The target was the major allergen Ani s 1 of the Anisakis simplex complex.

Target sequence: MASMQHFSLAALLLAASICLGDADRTECQLPLDKGTPCTQEGGVKPSVAWWHDDKSGICLSFKYTGCGGNANRFTTIKNCEQHCKMPDRGACALGKKPAEDSNGEQLVCAGMREDKCPNGYQCKMMAFMGLCCPTKEEELFAREYEGVCKSGKPVKMDRGSGWMMTILGKSCDDQFCPEDAKCERGKLFANCCK

Starting binder sequence: MKKQDKIIIKKLEMYLDYLEENEDKLTSYDFDEFALLFENFADQAPDKELSKKLEKMMKDKFKKNGLSVKTLIEIIKIMIKKLKKQ

Here is the predicted structure of the unmutated complex.
């Protein structure tokens, strides 16, 4: 008789709450390396891959040439994020410092306290508390992450569960857009428009 | 109810409060962060058959209802309810 020796739902949800990527983060800080074209028979053909951009803290698309490169390359955005993004670390956009009180202590705008954010700051919810982050940089990041097009709309992709997200790259030189879309570069990211 | 379950329920309740208070302010980045959270949950489940069933449930809900705050709230409420019954 099969036993009900399955792990409890609590153990499953605990694993989700303490989602840690691989402890080795050194490859996540390597520069983008698009590799070189393969000249050998049986080489990998060019395809879209992902790399972690440590400056922005997100994974970005590029066209991998098929040969060479470095360890900061992932075949899906999910694997890139699971390996390189620290879940629930929460930080202000673009590495900005959260607002502090006169004693140098971070303001806590949600959770244990309800401190008011100064003018020019907004409350950003981290894992278990809100911190005051500069509004200008938060809004710029959010708009650029969504995608910005002069004409048409940002192209989205299925990240693997019917979950659609905007295709983002660092530069239009990274050739990550589908053939039927035009690449447009914003202030932080490039995206695909059609 | 175990101490670990109480901690997890508390975390999930904080996410519910955040979602309900910021329903019209969530960005696509916020949604993608939740997608990663749910994907990690499914991948790290100790029982592969349970993991597969949970991933299918989440995929079906997102396909049926779309990517929305309402869908996230519904999933989190189901998780809390299951934890409290143990």
């Amino acid at each position: 008789m099969a036993s009900m020796q399955h792990f409890s739902l609590a153990a499953l949800l605990l694993a989700a709450s303490i989602c840690l990527g691989d402890a080795d983060r050194t490859e996540c800080q390597l520069p983008l390396d698009k590799g070189t074209p393969c000249t050998q028979e049986g080489g990998v053909k060019p395809s879209v891959a992902w790399w972690h951009d440590d400056k922005s803290g997100i994974c970005l698309s590029f066209k991998y040439t098929g040969c060479g490169g470095n360890a900061n390359r992932f075949t899906t955005i999910k694997n890139c994020e699971q390996h390189c993004k620290m879940p629930d670390r929460g930080a202000c956009a673009l590495g900005k410092k959260p607002a502090e009180d006169s004693n140098g202590e971070q303001l806590v705008c949600a959770g244990m306290r309800e401190d008011k954010c100064p003018n020019g700051y907004q409350c950003k919810m981290m894992a278990f508390m809100g911190l005051c982050c500069p509004t200008k940089e938060e809004e710029l990041f959010a708009r650029e992450y969504e995608g910005v097009c002069k004409s048409g709309k940002p192209v989205k992709m299925d990240r693997g569960s019917g979950w659609m997200m905007t295709i983002l790259g660092k530069s239009c030189d990274d050739q990550f857009c589908p053939e039927d879309a035009k690449c447009e570069r914003g202030k932080l990211f490039a995206n695909c428009c059609k | 109810m175990k101490k670990q379950d109480k901690i997890i329920i508390k975390k999930l309740e904080m996410y519910l409060d955040y979602l309900e208070e910021n329903e019209d302010k969530l960005t696509s980045y916020d949604f993608d962060e939740f997608a990663l959270l749910f994907e990690n949950f499914a991948d790290q489940a100790p029982d592969k058959e349970l993991s597969k069933k949970l991933e299918k449930m989440m995929k079906d809900k997102f396909k049926k209802n779309g990517l929305s705050v309402k869908t996230l709230i519904e999933i989190i409420k189901i998780m809390i309810k299951k934890l409290k019954k143990q």

All structures and binding effects described here were computed, not measured.

The first candidate changed the binder's Tyr18 to Gln (helix 1), Tyr29 to Arg (helix 2) and Leu83 to Ala (helix 4). Against the template, meaning the best design so far, it was predicted to be a poorer binder. Arg29 still lay against the target's Phe141 and Tyr145 but brought positive charge near target Lys85 and Lys124, a plausible source of repulsion. Ala83 no longer reached target Ala10. The starting design remained the template, which only an improvement would replace.

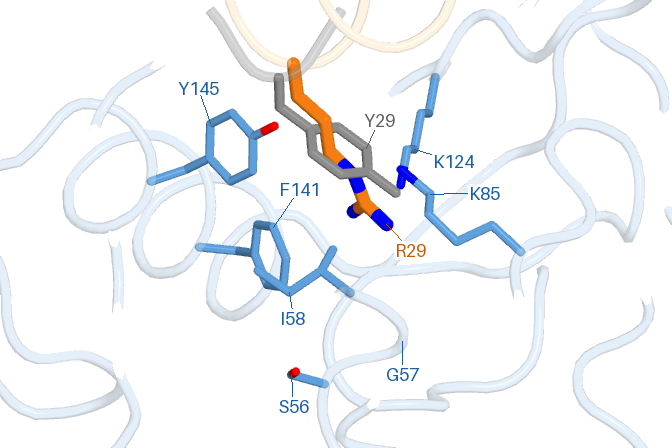
Tyr29 to Arg near target Lys85, Lys124, Phe141 and Tyr145, with the old side chain gray, the new one orange and target residues blue. Here and below, any dashes link polar atoms that lie close in one sampled model; the text goes by what most predictions agree on, which may be fewer bonds.

With Tyr18 to Asn and Phe41 to Leu, the predicted association seemed to hold. Asn18 kept contact with target Met125, while Leu41, in helix 2, lost the ring's contacts with target Leu9, Leu12, Leu13 and Ala16. The binder repositioned and gained contacts with target Ala127 and Trp163, perhaps compensating.

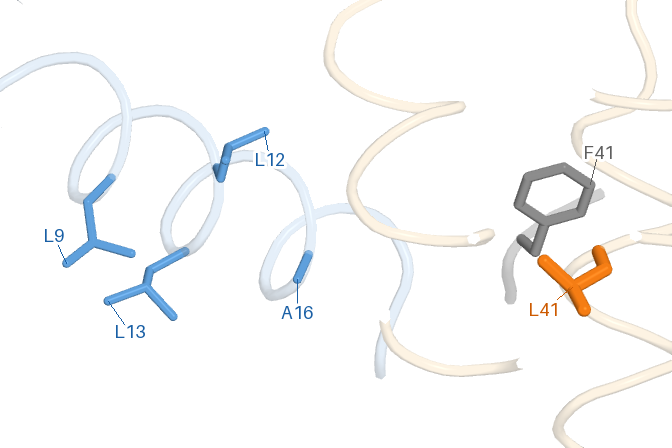
Phe41 to Leu beside target Leu9, Leu12, Leu13 and Ala16.

Judged against the template, a candidate with Lys11 to Met, Ala45 to Leu and Gln86 to Phe had a modelled hold neither firmer nor looser. Met11, in helix 1, settled against target Leu14 and Phe128, which suit a nonpolar chain. The other two residues, both in loops, found no lasting partner.

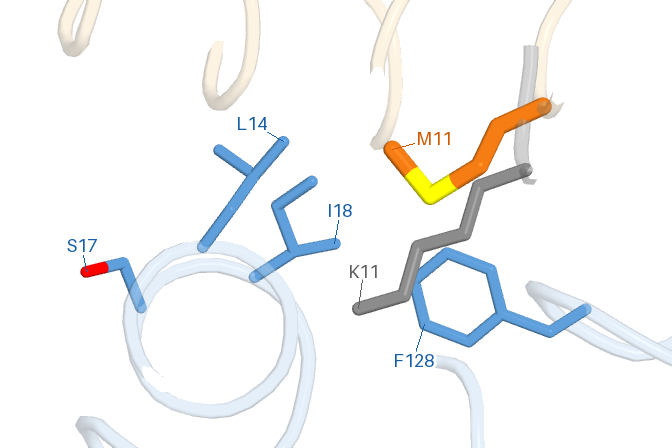
Lys11 to Met near target Leu14 and Phe128.

Met14 to Asn, Tyr18 to Asp and Leu72 to Tyr were together predicted to leave binding about unchanged. Asn14 (helix 1) lost target Phe128, and Tyr72 (helix 4) lost target Trp163. Asp18 hydrogen-bonded to the backbone of target Gly111 but approached the like-charged Glu114. New contacts elsewhere may have balanced the losses.

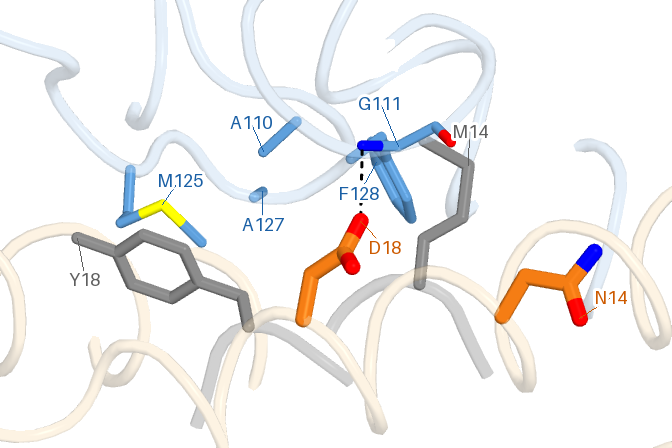
Tyr18 to Asp and Met14 to Asn near target Gly111, Met125 and Phe128.

With Tyr29 to Val and Asp47 to Thr, the predicted association deteriorated sharply, and the binder could not be placed reliably. Loop residue Asp47 had no regular partner, so suspicion fell on position 29. Valine is short, favors helices poorly and could hardly replace a ring lying against target Phe141 and Tyr145.

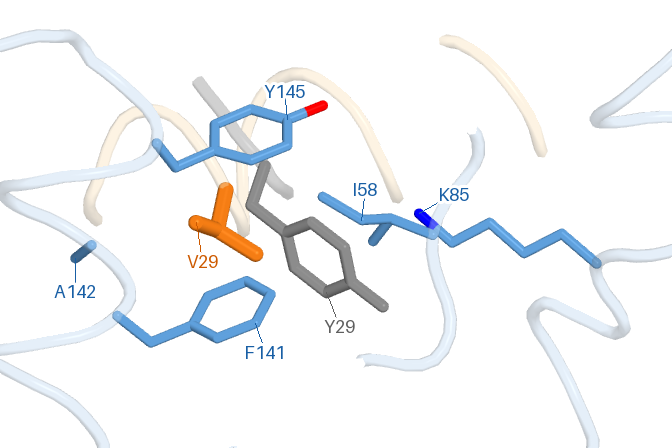
Tyr29 to Val beside target Phe141 and Tyr145.

Glu33 to Asn and Asn40 to Lys, both in helix 2, gave a firmer modelled hold. Asn33 replaced a salt bridge to target Lys85 with a hydrogen bond and touched target Pro87. Asn40 had hydrogen-bonded to target Gln82; the longer Lys40 reached the backbone of target Gln82 and Lys85, lay against Pro87 and formed a salt bridge with Asp22. As the binder shifted, its Lys11 also paired with target Asp88. Neither substitution could be credited alone, and both entered the template.

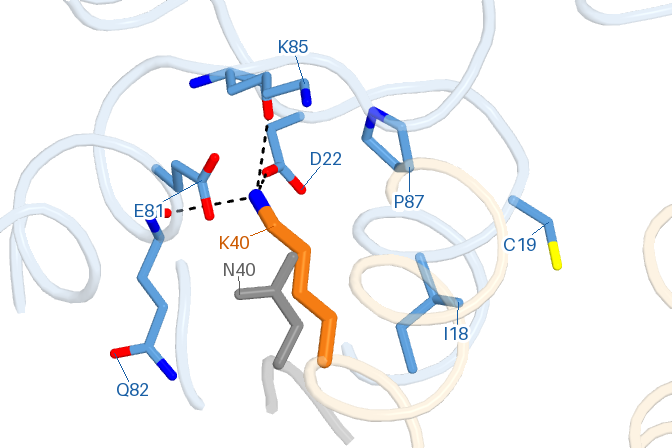
Asn40 to Lys among target Asp22, Gln82, Lys85 and Pro87.

Against this new template, Tyr18 to Leu with Asp30 to Ala was predicted to make a poorer binder. Leu18 still touched target Met125 but could not repeat the tyrosine's hydrogen bond to the backbone of target Cys123. Ala30, in helix 2, gave up a salt bridge with target Lys124. Either loss could have mattered.

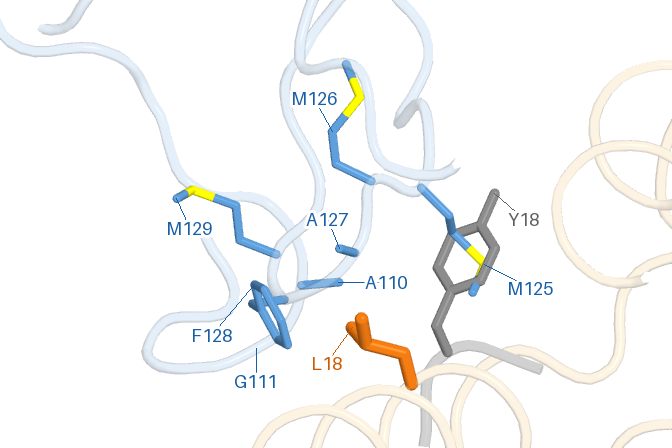
Tyr18 to Leu beside target Met125.

With Asp32 to Ile and Leu37 to Gln (helix 2) and Glu55 to Asn (helix 3), the computed association deteriorated greatly. Asp32 had hydrogen-bonded to target Tyr145 and Trp163, whose rings carry donor groups that isoleucine cannot satisfy; Ile32 touched only target Met165. Gln37 moved from target Pro87 to Ala127, while position 55 stayed clear of the target. The lost hydrogen bonds were a likely cause.

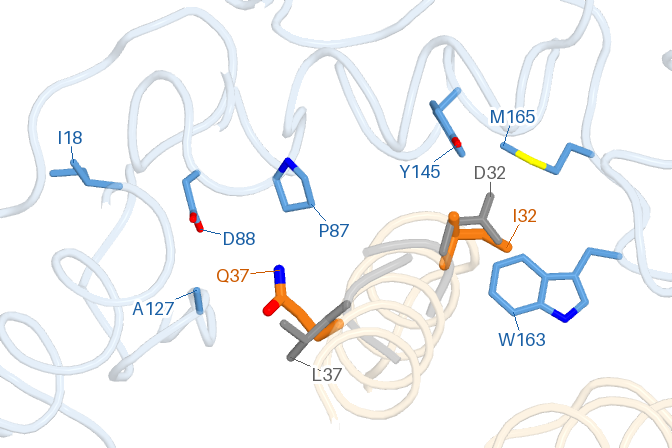
Asp32 to Ile and Leu37 to Gln near target Pro87, Ala127, Tyr145, Trp163 and Met165.

A candidate combining Tyr18 to Phe, Tyr29 to Leu and Asn33 to Val had a far looser predicted hold. No dependable complex emerged, so its contacts could not be read. It lacked the groups that had hydrogen-bonded to target Cys123 and Lys85, as well as the ring that had met target Ile58, Phe141 and Tyr145.

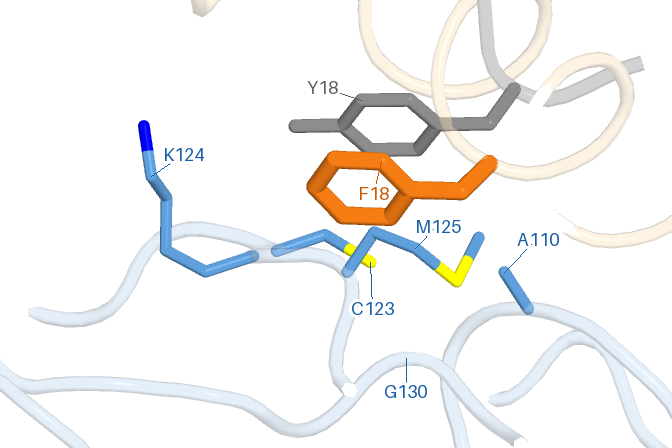
Tyr18 to Phe, laid onto the template's pose, near target Cys123 and Met125.

Gln4 to Glu, Tyr18 to Gln and Ala35 to Met were predicted to leave the binder poorer. Gln18 kept target Met125 but lost the bond to Cys123. Met35 (helix 2) touched target Trp163 as alanine had, and position 4 (helix 1) was peripheral. The binder's links to target Asp88 and Lys124 also disappeared, suggesting a wider disturbance.

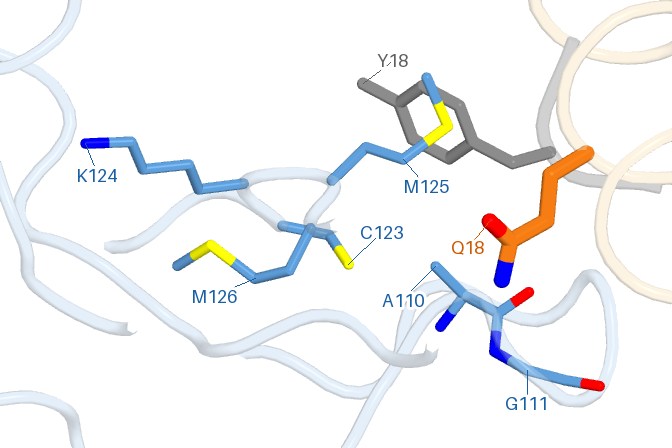
Tyr18 to Gln near target Cys123 and Met125.

With Glu39 to Asp, Lys61 to Pro and Phe62 to Tyr, the modelled association seemed to deteriorate. In helix 2, the shorter Asp39 kept a salt bridge to target Arg159 but no longer reached Lys78 or Gln82. Positions 61 and 62 both lost target Met164, and proline may have distorted helix 3, where they sit.

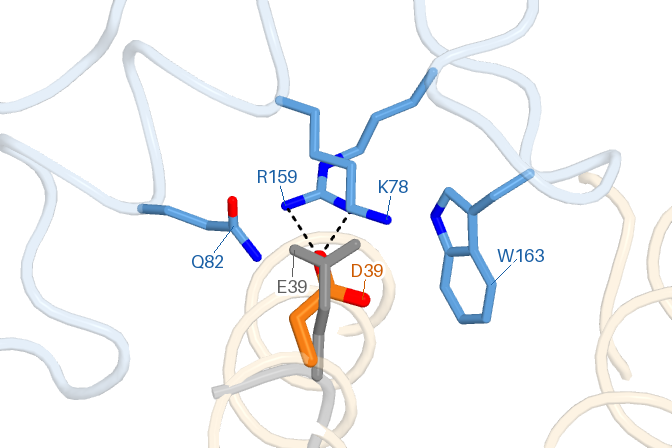
Glu39 to Asp near target Lys78, Gln82 and Arg159.

Judged against the template, the candidate with Tyr15 to Met, Asn33 to Tyr and Lys40 to Phe had a looser predicted hold. Met15, in helix 1, lost the tyrosine's hydrogen bond to target Asp88 and its contact with Met125. Phe40 kept target Pro87 but could make none of lysine's polar bonds. New bonds from Tyr33 to the backbone of target Pro87 and Ala127 apparently did not compensate.

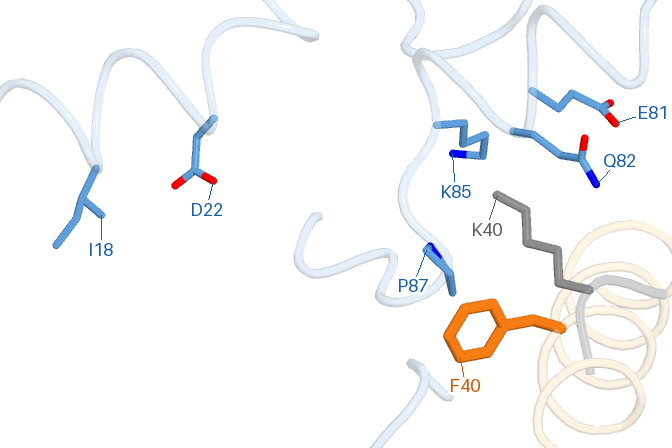
Lys40 to Phe among target Asp22, Gln82, Lys85 and Pro87.

Tyr15 to Phe, Thr27 to Ile and Lys40 to Arg were predicted to make a much poorer binder. Arg40 preserved most of lysine's interactions, so its contacts did not explain the drop. Phe15, lacking a hydroxyl, left target Asp88 and Met125 for Phe128, and loop residue Ile27 lost target Ala142. The binder's Lys11 and Met14 also lost partners, which suggested that helix 1 had been unseated.

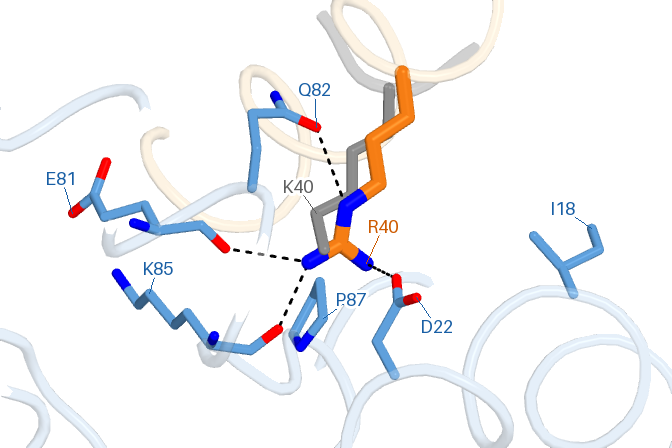
Lys40 to Arg among target Asp22, Glu81, Gln82, Lys85 and Pro87.

With Lys61 to Leu and Gln86 to Ile, the computed association seemed to hold. Leu61 gave up a hydrogen bond to the backbone of target Met164, which therefore appeared dispensable. Position 86, at the binder's end, had no persistent contact before or after.

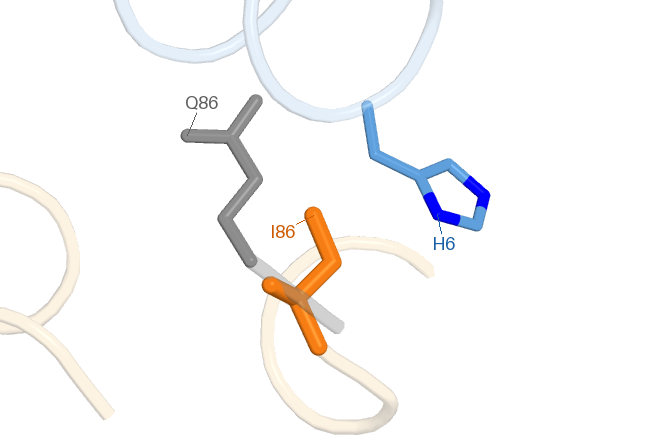
Gln86 to Ile near target His6, with the old binder laid onto the new pose.

Tyr15 to Trp, Lys25 to Arg and Lys59 to Arg gave a looser modelled hold. The bulkier Trp15 bonded to the backbone of target Ala127 but left Asp88 and Met125, and the binder's Lys11 also parted from target Asp88. The arginines, in helices 1 and 3, made little or no contact, pointing tentatively to position 15.

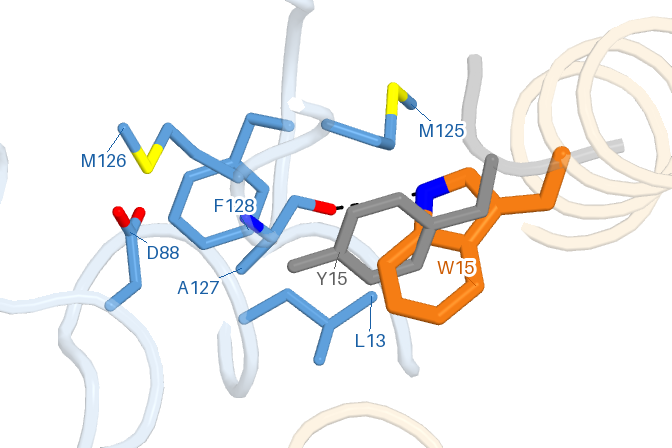
Tyr15 to Trp near target Asp88, Met125 and Ala127.

Against the template, Lys11 to Leu, Tyr15 to Leu and Ser28 to Ile were predicted to weaken binding. Both leucines found nonpolar partners, Leu11 at target Ala11 and Phe128 and Leu15 at Met125, but neither could bond to target Asp88. Ile28, in helix 2, traded a hydrogen bond to target Glu146 for packing. Added nonpolar contact seemed a poor exchange for these polar links.

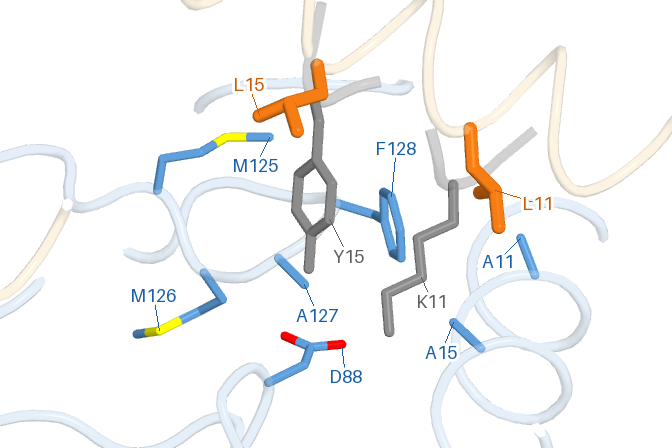
Lys11 to Leu and Tyr15 to Leu near target Ala11, Asp88, Met125 and Phe128.

With Gln44 to Gly, Lys59 to Asp and Ser68 to Arg, the predicted association seemed to improve. Lys59 had only grazed target Ser161, whereas Asp59, a good acceptor, hydrogen-bonded to it. Gly44 (helix 2) and Arg68 (a loop) had no lasting partners. The binder shifted, bringing its Phe34 to target Met125 and its Lys63 to Ser161. Asp59 offered the most direct explanation, though it was not tested alone, and all three substitutions joined the template.

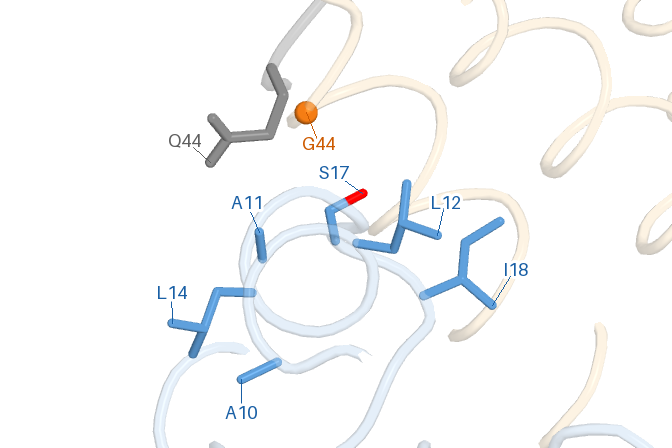
Gln44 to Gly near target Leu12.

Judged against that template, the candidate with Leu36 to Phe and Thr71 to Ile had a looser predicted hold. In helix 2, Phe36 kept target Glu81 and Lys85 but lost Pro87, as did the binder's Asn33. Position 71, in helix 4, stayed out of the interface, so the rigid ring probably fitted less well than leucine.

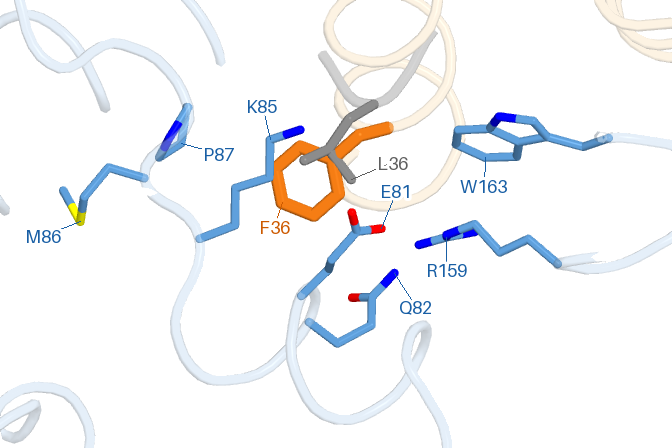
Leu36 to Phe beside target Glu81, Lys85 and Pro87.

The best design overall carried Glu33 to Asn, Asn40 to Lys, Gln44 to Gly, Lys59 to Asp and Ser68 to Arg. It was predicted to bind far better than the starting design, with a confidently modelled interface.

Final binder sequence: MKKQDKIIIKKLEMYLDYLEENEDKLTSYDFDNFALLFEKFADGAPDKELSKKLEKMMDDKFKKNGLRVKTLIEIIKIMIKKLKKQ

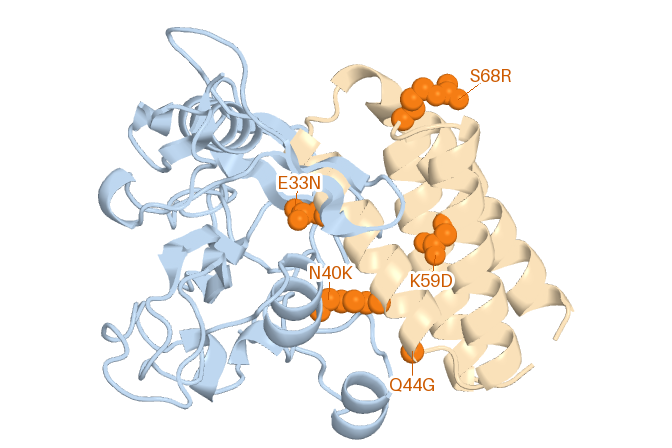
The final complex, with the target pale blue, the binder pale orange and side chains that differ from the start shown as orange spheres.

The predictions favored an interface carried mainly by the binder's first two helices, although substitutions came in groups and individual roles remained inferences. On helix 2, they favored an aromatic ring at 29 against target Phe141 and Tyr145, Asp32 bonding to target Tyr145 and Trp163, and acids at 30 and 39 facing target Lys124 and Arg159. Asn33, leucines at 36 and 37, and Lys40 fitted around target Pro87, with the lysine bonding to nearby backbone.

On helix 1, the preferred residues combined packing with polar bonds: Lys11 to target Asp88, and Tyr15 and Tyr18 against target Met125, bonding in the final model to the backbone of Ala127 and Cys123. Tyr18 had seemed replaceable only in the starting design. On helix 3, a short acceptor at 59 suited target Ser161.

The predictions argued against trading these polar bonds for purely nonpolar contact, replacing Tyr15 or Tyr29, shortening Glu39, and putting phenylalanine at 36 or 40. Hydrophobic residues added at the binder's C-terminus brought no predicted gain.